# Designing a minibinder against a bacterial ABM domain-containing protein

The target is a bacterial ABM domain-containing protein: MYIVNVPIQIKEGFKEQFVAGIKENASHAQNDESGCLQFNVIQDSNDSNRIWVYEVYKDEAAFAAHQQSPHYLKFRGMSDEWRADTSAQGAGRGCANIWPPDDDWS

The starting minibinder is: GLAEAKARYDRTERRFYRAVEAFLGRYDYIKSLGGDPSESEQRTYDRLRAEFRKANAEYDAADAVYQAELAKQ

Modelled complex:
């Protein structure tokens, strides 16, 4: 499995737009991509403008396909002005699964 | 009709992919800089963003018409 577990900092004043946009992206990922096993959008309890995304893909190729999808590209292009700059990005991209075992996920 | 709506959808889809690729390529370049972009870099970014937003709006409109024609089938 290929896991994305990253925080996203939302620029003050743009939370409604950002959350609506990422929910639409997540819905299409779950409905239209057989390689997307899970896509959670999670509110950080300590920062109202920080969310986390937890995404599980069958493999790296499935994640690459997600990044080429029209719903992802639309969201990425529209959300550029809704994001705050963050230096915390990158740590949770391309993580591997340890538990539950990969065979138990299918 | 359905054929005309599909042709428009396909055309706007191609324009969307071209525009979004150009804009996101520029966005990623700007994000890679260690400081603020130059005025010229900012103008190119703003132009590509505007072109992307136009192409996306046209794609959405064509999709809506195409979906309406499909629903008549």
């Amino acid at each position: 499995m290929y896991i994305v577990n990253v925080p996203i900092q939302i620029k003050e004043g743009f939370k409604e737009q950002f959350v609506a946009g990422i929910k639409e992206n997540a819905s299409h990922a779950q409905n239209d991509e057989s390689g997307c096993l899970q896509f959670n959008v999670i509110q950080d309890s300590n920062d109202s403008n920080r969310i986390w995304v937890y995404e599980v893909y069958k493999d790296e190729a499935a994640f690459a396909a997600h990044q080429q999808s029209p719903h992802y590209l639309k969201f990425r292009g529209m959300s550029d002005e809704w994001r705050a700059d963050t230096s915390a990005q990158g740590a949770g991209r391309g993580c591997a699964n340890i538990w539950p075992p990969d065979d138990d996920w299918s | 009709g359905l054929a005309e709506a599909k042709a428009r959808y396909d055309r706007t889809e191609r324009r969307f992919y071209r525009a979004v690729e150009a804009f996101l390529g520029r966005y990623d370049y700007i994000k890679s800089l260690g400081g603020d972009p130059s005025e010229s870099e900012q103008r190119t970014y703003d132009r590509l963003r505007a072109e992307f937003r136009k192409a996306n709006a046209e794609y959405d409109a064509a999709d809506a018409v195409y979906q309406a024609e499909l629903a008549k089938q």

All structures and outcomes here come from computation rather than experiment.

## 1. Leu24Phe + Asn56Glu

Would Leu24Phe + Asn56Glu improve the binder?

Result: Probably not; predicted binding is far worse. Originally, Leu24 on helix 1 rests against target Arg76, and Asn56 on helix 2 against target Lys74. The variant cannot be placed reliably, so neither the added bulk nor the new charge can be singled out.

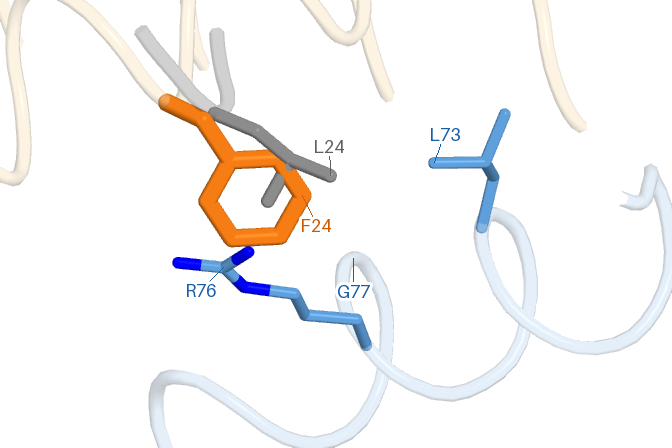
Leu24Phe beside target Leu73, Arg76 and Gly77, with the old side chain gray, the new one orange and target residues blue. In every panel, a dashed line is a polar contact in that particular model; some don't hold up in repeat predictions, and the text doesn't count them.

## 2. Asp28Leu + Arg49Lys

Would Asp28Leu + Arg49Lys bind better or worse than the starting design?

Result: Much worse, by prediction. Asp28 and Arg49 start with salt bridges to target Arg76 and Asp80, respectively. Leucine removes a charge and lysine shortens the reach of another, but without a dependable structure the cause stays open.

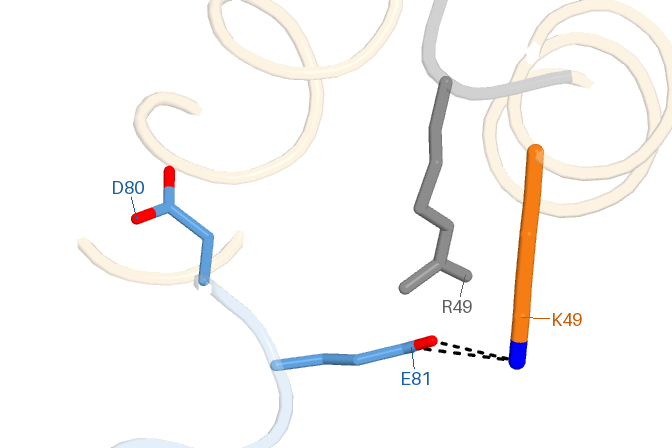
Arg49Lys beside target Asp80 and Glu81.

## 3. Asp60Trp

What's the likely effect of Asp60Trp?

Result: A large loss in predicted binding. Asp60 pairs with target Lys74, whereas the variant finds no convincing placement. A bulky, neutral ring probably makes a poor substitute for an acid beside this lysine.

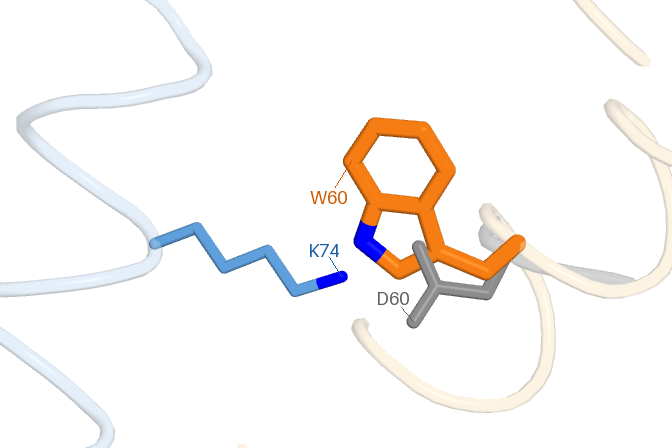
Asp60Trp near target Lys74, with the variant laid onto the earlier design's pose.

## 4. Lys31Arg + Arg53Pro

Would Lys31Arg + Arg53Pro make the binder better?

Result: Probably not; it is computed to be far worse. Lys31 originally bridges to target Asp85, and Arg53 to target Asp80 and Glu81. The new arrangement is uncertain. Proline removes a charge and may distort helix 2, though its effect is not isolated.

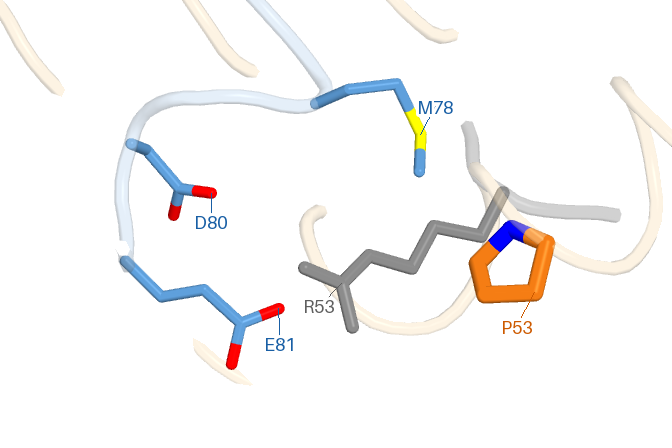
Arg53Pro near target Met78, Asp80 and Glu81, superimposed on the earlier design's pose.

## 5. Tyr27Ile

Would Tyr27Ile bind better or worse than the starting design?

Result: Far better, by prediction, and it becomes the working design. Both side chains lie against target Asp80. Elsewhere, binder Phe23 and Arg53 lose contact with that aspartate, and Tyr17 with target Pro70. The smaller isoleucine may fit more comfortably, but the contacts do not explain the gain.

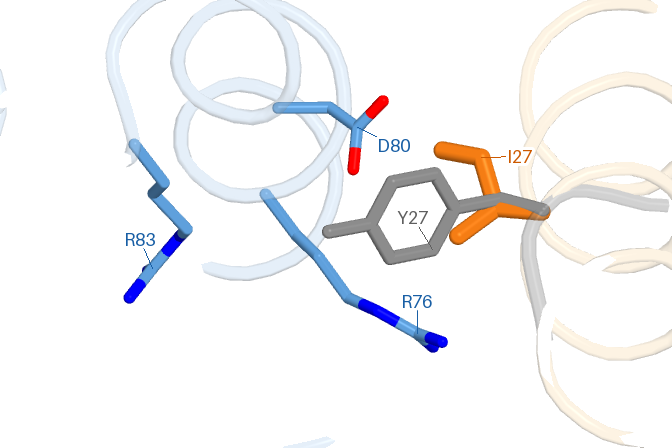
Tyr27Ile among target Arg76, Asp80 and Arg83.

## 6. Phe52Val

What should we expect from Phe52Val?

Result: A large drop in modelled binding. Phe52 covers target Lys74, Gly77 and Met78; with valine, no trustworthy complex emerges. Glycine leaves room for a broad ring against the target helix, and valine is probably too short to fill it.

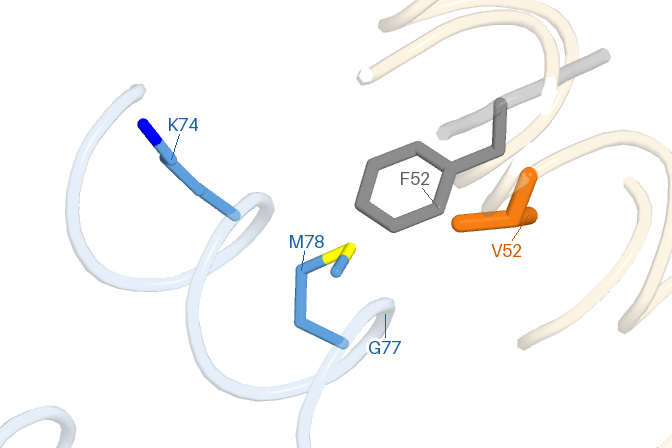
Phe52Val facing target Lys74, Gly77 and Met78.

## 7. Ile27Tyr + Asp28Glu

Would Ile27Tyr + Asp28Glu help?

Result: Probably not; the prediction is much worse. In the working design, Ile27 touches target Asp80 and Asp28 pairs with target Arg76. The variant's contacts are unresolved. Restoring tyrosine reverses the earlier gain, making it the likelier cause, although the longer acid may contribute.

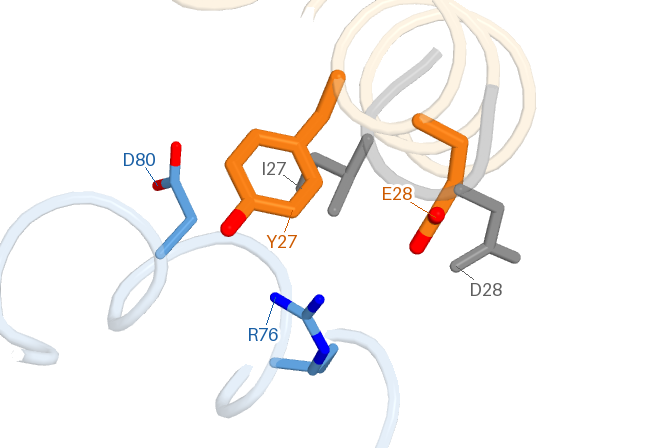
Ile27Tyr + Asp28Glu beside target Arg76 and Asp80.

## 8. Glu21Tyr + Asn56Thr

Would Glu21Tyr + Asn56Thr bind better or worse than the working design?

Result: Better, as modelled, and both edits carry forward. Glu21 has no lasting contact, but Tyr21 reaches target Leu73. Thr56 keeps asparagine's contact with target Lys74, which binder Tyr59 now also meets. Covering the leucine with a ring plausibly helps, though either edit could be responsible.

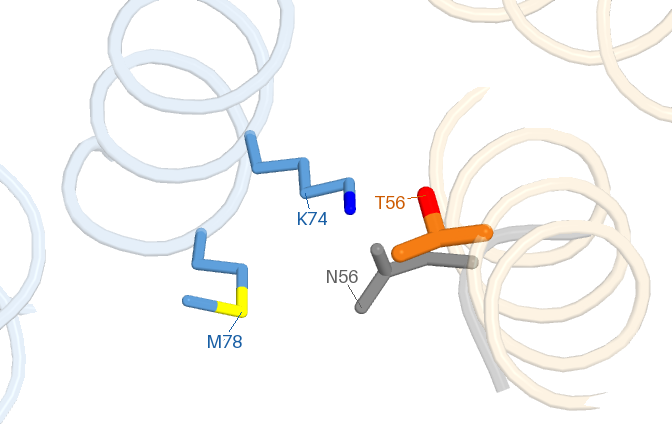
Asn56Thr beside target Lys74 and Met78.

## 9. Tyr21Arg + Arg26Gln

What's the likely effect of Tyr21Arg + Arg26Gln?

Result: No real change in predicted binding, so the working design stays. Arg21 gives up tyrosine's contact with target Leu73, while binder position 26 has no steady partner either way. This suggests that the Tyr21 contact is dispensable.

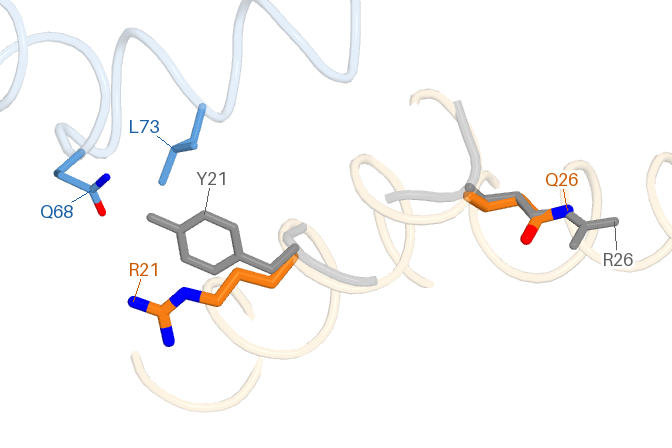
Tyr21Arg + Arg26Gln with target Gln68 and Leu73.

## 10. Ile27Tyr + Tyr45Phe

Would Ile27Tyr + Tyr45Phe improve the binder?

Result: Probably not; computed binding is worse. Tyr27 still meets target Asp80, but Phe45 lacks the hydroxyl that hydrogen-bonds to that aspartate and only grazes it. Binder Tyr59 gains contact with target Pro70. Tyrosine at 27 is again suspect, though the missing hydrogen bond may also matter.

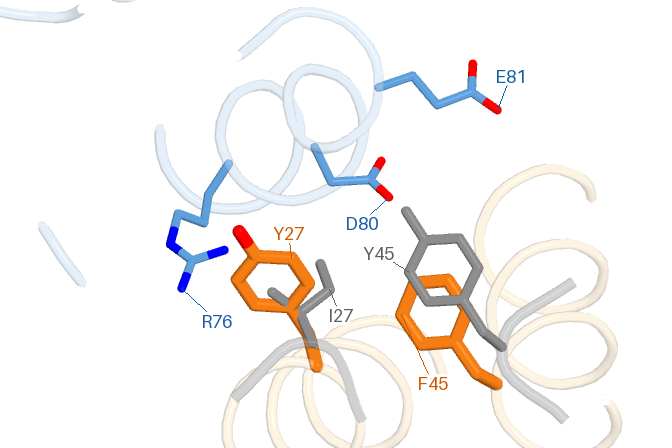
Ile27Tyr + Tyr45Phe near target Arg76, Asp80 and Glu81.

## 11. Phe23Asn

Would Phe23Asn strengthen or weaken binding?

Result: It is predicted to weaken it greatly. Phe23 lies over target Gly77, which asparagine hardly reaches, and a new contact between binder Arg49 and target Glu81 does not compensate. The exposed backbone at this glycine seems to favor a large nonpolar cover.

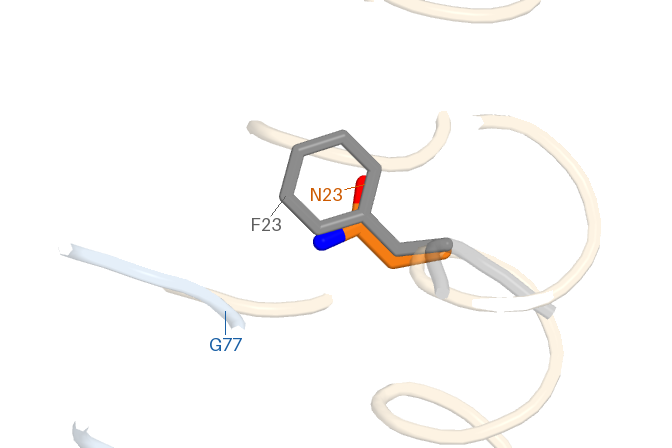
Phe23Asn opposite target Gly77.

## 12. Asp28Ala

What is Asp28Ala likely to do?

Result: Little to modelled binding, and it is not kept. Alanine loses the salt bridge to target Arg76, while binder Tyr59 picks up target Pro70. The bridge apparently adds little, as is common where water competes for surface charges.

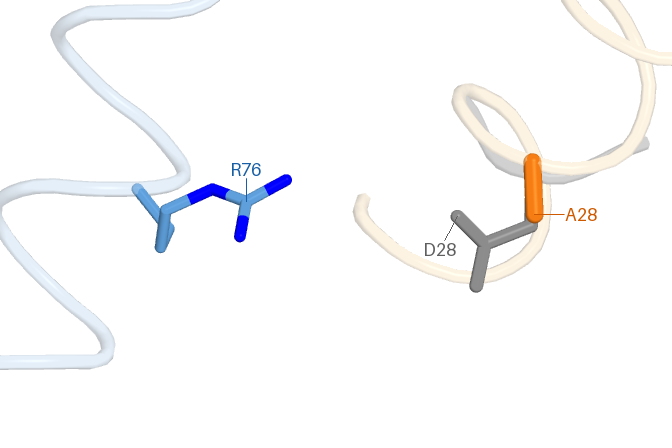
Asp28Ala beside target Arg76.

## 13. Asp28Glu + Tyr45Leu

Would Asp28Glu + Tyr45Leu make the binder better?

Result: Probably not; predicted binding is about the same, and the working design stands. Glu28 preserves the bridge to target Arg76, while Leu45 loses tyrosine's hydrogen bond to target Asp80. Binder Arg49 now pairs with that aspartate and touches target Glu81, perhaps compensating. Tolerance of glutamate here points further toward Tyr27 in variant 7.

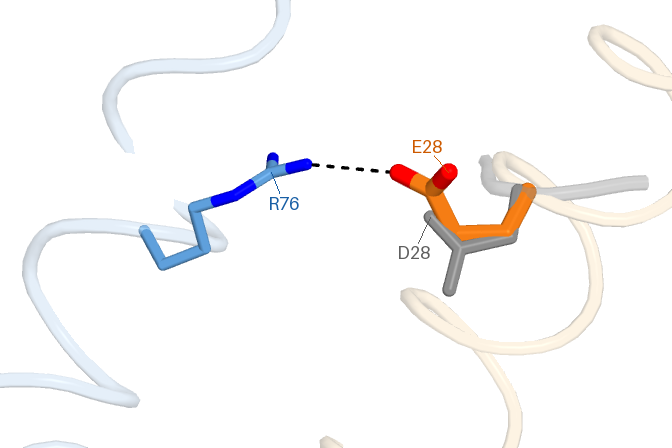
Asp28Glu beside target Arg76.

## 14. Glu13Leu + Arg53Tyr

Would Glu13Leu + Arg53Tyr bind better or worse than the working design?

Result: Better, by prediction, and both edits are kept. Unlike Glu13, Leu13 settles against target Pro70. Tyr53 trades arginine's salt bridge with target Glu81 for contact with target Met78. Binder Tyr17 and Tyr59 also gather on the proline, while Tyr59 leaves target Lys74 and Tyr45 loses its hydrogen bond to target Asp80. Added nonpolar packing probably outweighs the polar losses, though neither edit is tested alone.

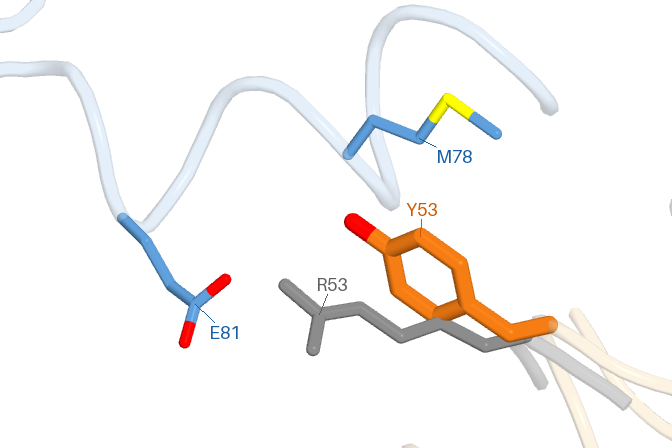
Arg53Tyr beside target Met78 and Glu81.

## 15. Phe16Gly + Tyr21Phe

What's the likely effect of Phe16Gly + Tyr21Phe?

Result: A loss in computed binding. Glycine gives up Phe16's contacts with target Pro70, Leu73 and Lys74, whereas Phe21 still meets that leucine as tyrosine does. Gly16 is the likelier cause, since it removes packing and may loosen helix 1.

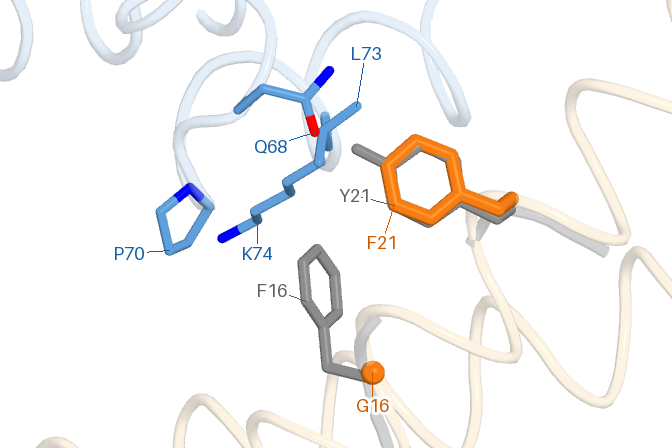
Phe16Gly + Tyr21Phe with target Gln68, Pro70, Leu73 and Lys74.

## 16. Phe23Asp + Tyr45Asn

Would Phe23Asp + Tyr45Asn help?

Result: Probably not; the prediction is worse. Asp23 loses the ring's contact with target Gly77, and Asn45 loses a glancing touch on target Glu81. Binder Arg49 gains a hydrogen bond to the glycine's backbone, apparently too little to compensate. As in variant 11, removing Phe23 is a plausible cause.

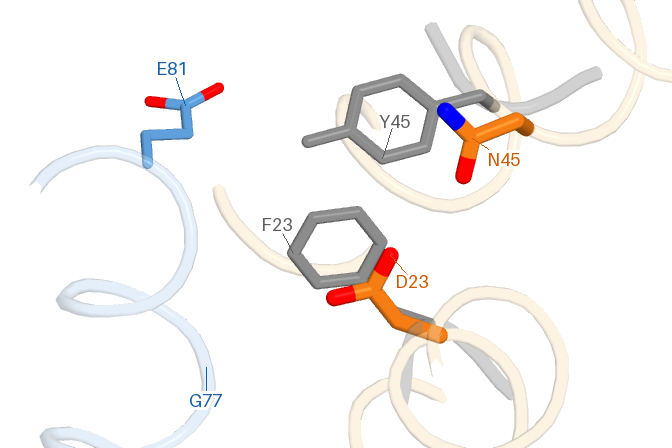
Phe23Asp + Tyr45Asn near target Gly77 and Glu81.

## 17. Ile27Leu

Would Ile27Leu bind better or worse?

Result: Neither; modelled binding is about equal, so isoleucine stays. Leucine also rests on target Asp80, and binder Thr56 gains contact with target Met78. The position seems to suit a medium aliphatic side chain with either branching pattern.

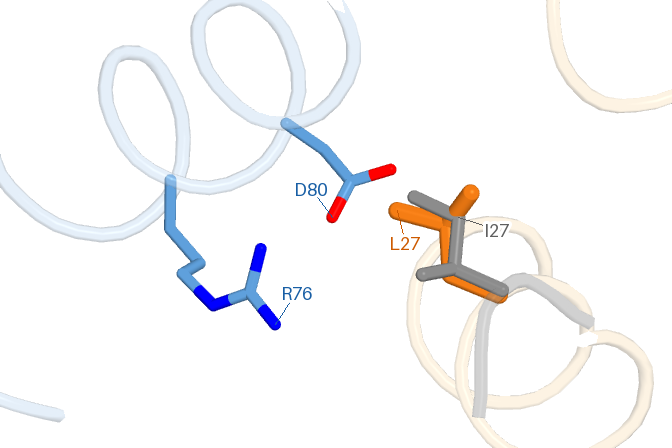
Ile27Leu beside target Arg76 and Asp80.

## 18. Asp60Glu

What should we expect from Asp60Glu?

Result: No real change in predicted binding, and aspartate remains. Glutamate keeps the salt bridge to target Lys74 and adds packing against it, but also approaches the negatively charged target Glu24. The extra contact and the repulsion may cancel.

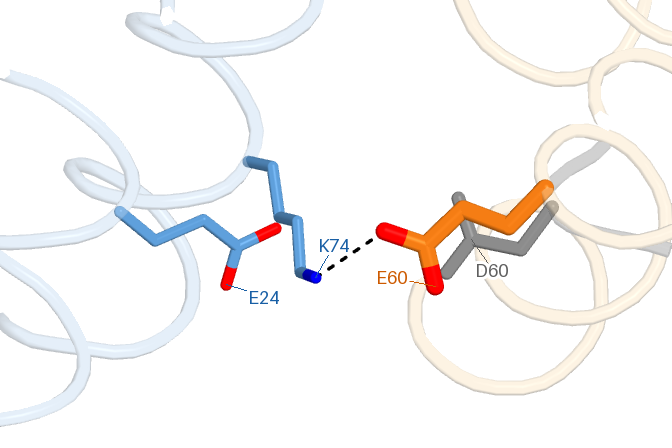
Asp60Glu with target Glu24 and Lys74.

## 19. Leu13Phe + Phe52Met

Would Leu13Phe + Phe52Met improve the binder?

Result: Probably not; computed binding is far worse. Phe13 keeps leucine's contact with target Pro70, but Met52 loses target Lys74 and Met78, retaining only Gly77. Binder Tyr45 and Tyr53 gain hydrogen bonds, while Tyr17 slips off the proline and Lys31 loses a bridge to target Asp80. Variant 6 suggests that the missing Phe52 ring matters most, though Phe13 may contribute.

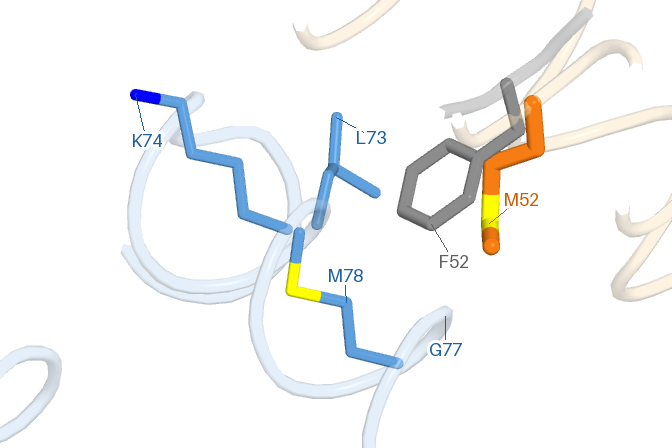
Phe52Met facing target Leu73, Lys74, Gly77 and Met78.

## What this target wants from a binder

The best design is variant 14, predicted to bind far better than the start. It carries Glu13Leu + Glu21Tyr + Tyr27Ile + Arg53Tyr + Asn56Thr.

Its sequence is: GLAEAKARYDRTLRRFYRAVYAFLGRIDYIKSLGGDPSESEQRTYDRLRAEFYKATAEYDAADAVYQAELAKQ

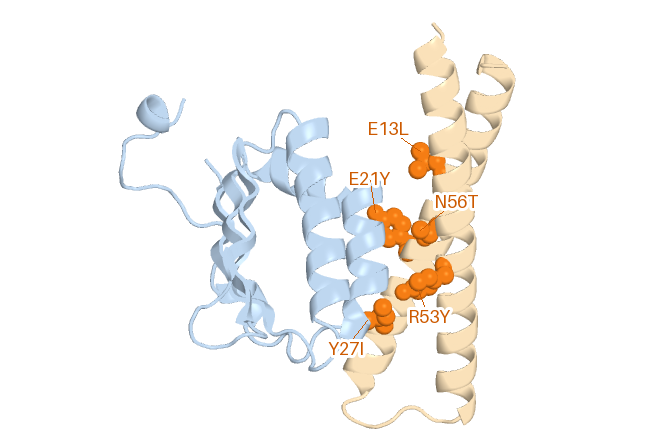
The final complex, with the target pale blue, the binder pale orange and side chains that differ from the start as orange spheres.

The predictions favor nonpolar coverage of the target's helical surface from Pro70 to Met78. Binder rings appear to carry the interface: Phe23 over target Gly77, Phe52 across target Lys74, Gly77 and Met78, and Phe16 against target Pro70, Leu73 and Lys74. Binder Leu13 and Tyr53, favored as a pair, extend this patch. Tyr21 and Thr56 are also favored together, although Tyr21 looks replaceable.

Around that center, the predictions favor isoleucine or leucine at binder position 27 and an acid at 60, facing target Lys74. The polar contacts of binder Asp28 and Tyr45 appear optional.

They disfavor small, polar or flexible replacements for the central phenylalanines, tyrosine at 27 and tryptophan at 60. Proline and glycine within the binder's helices also look best avoided, although each is tested only alongside another edit.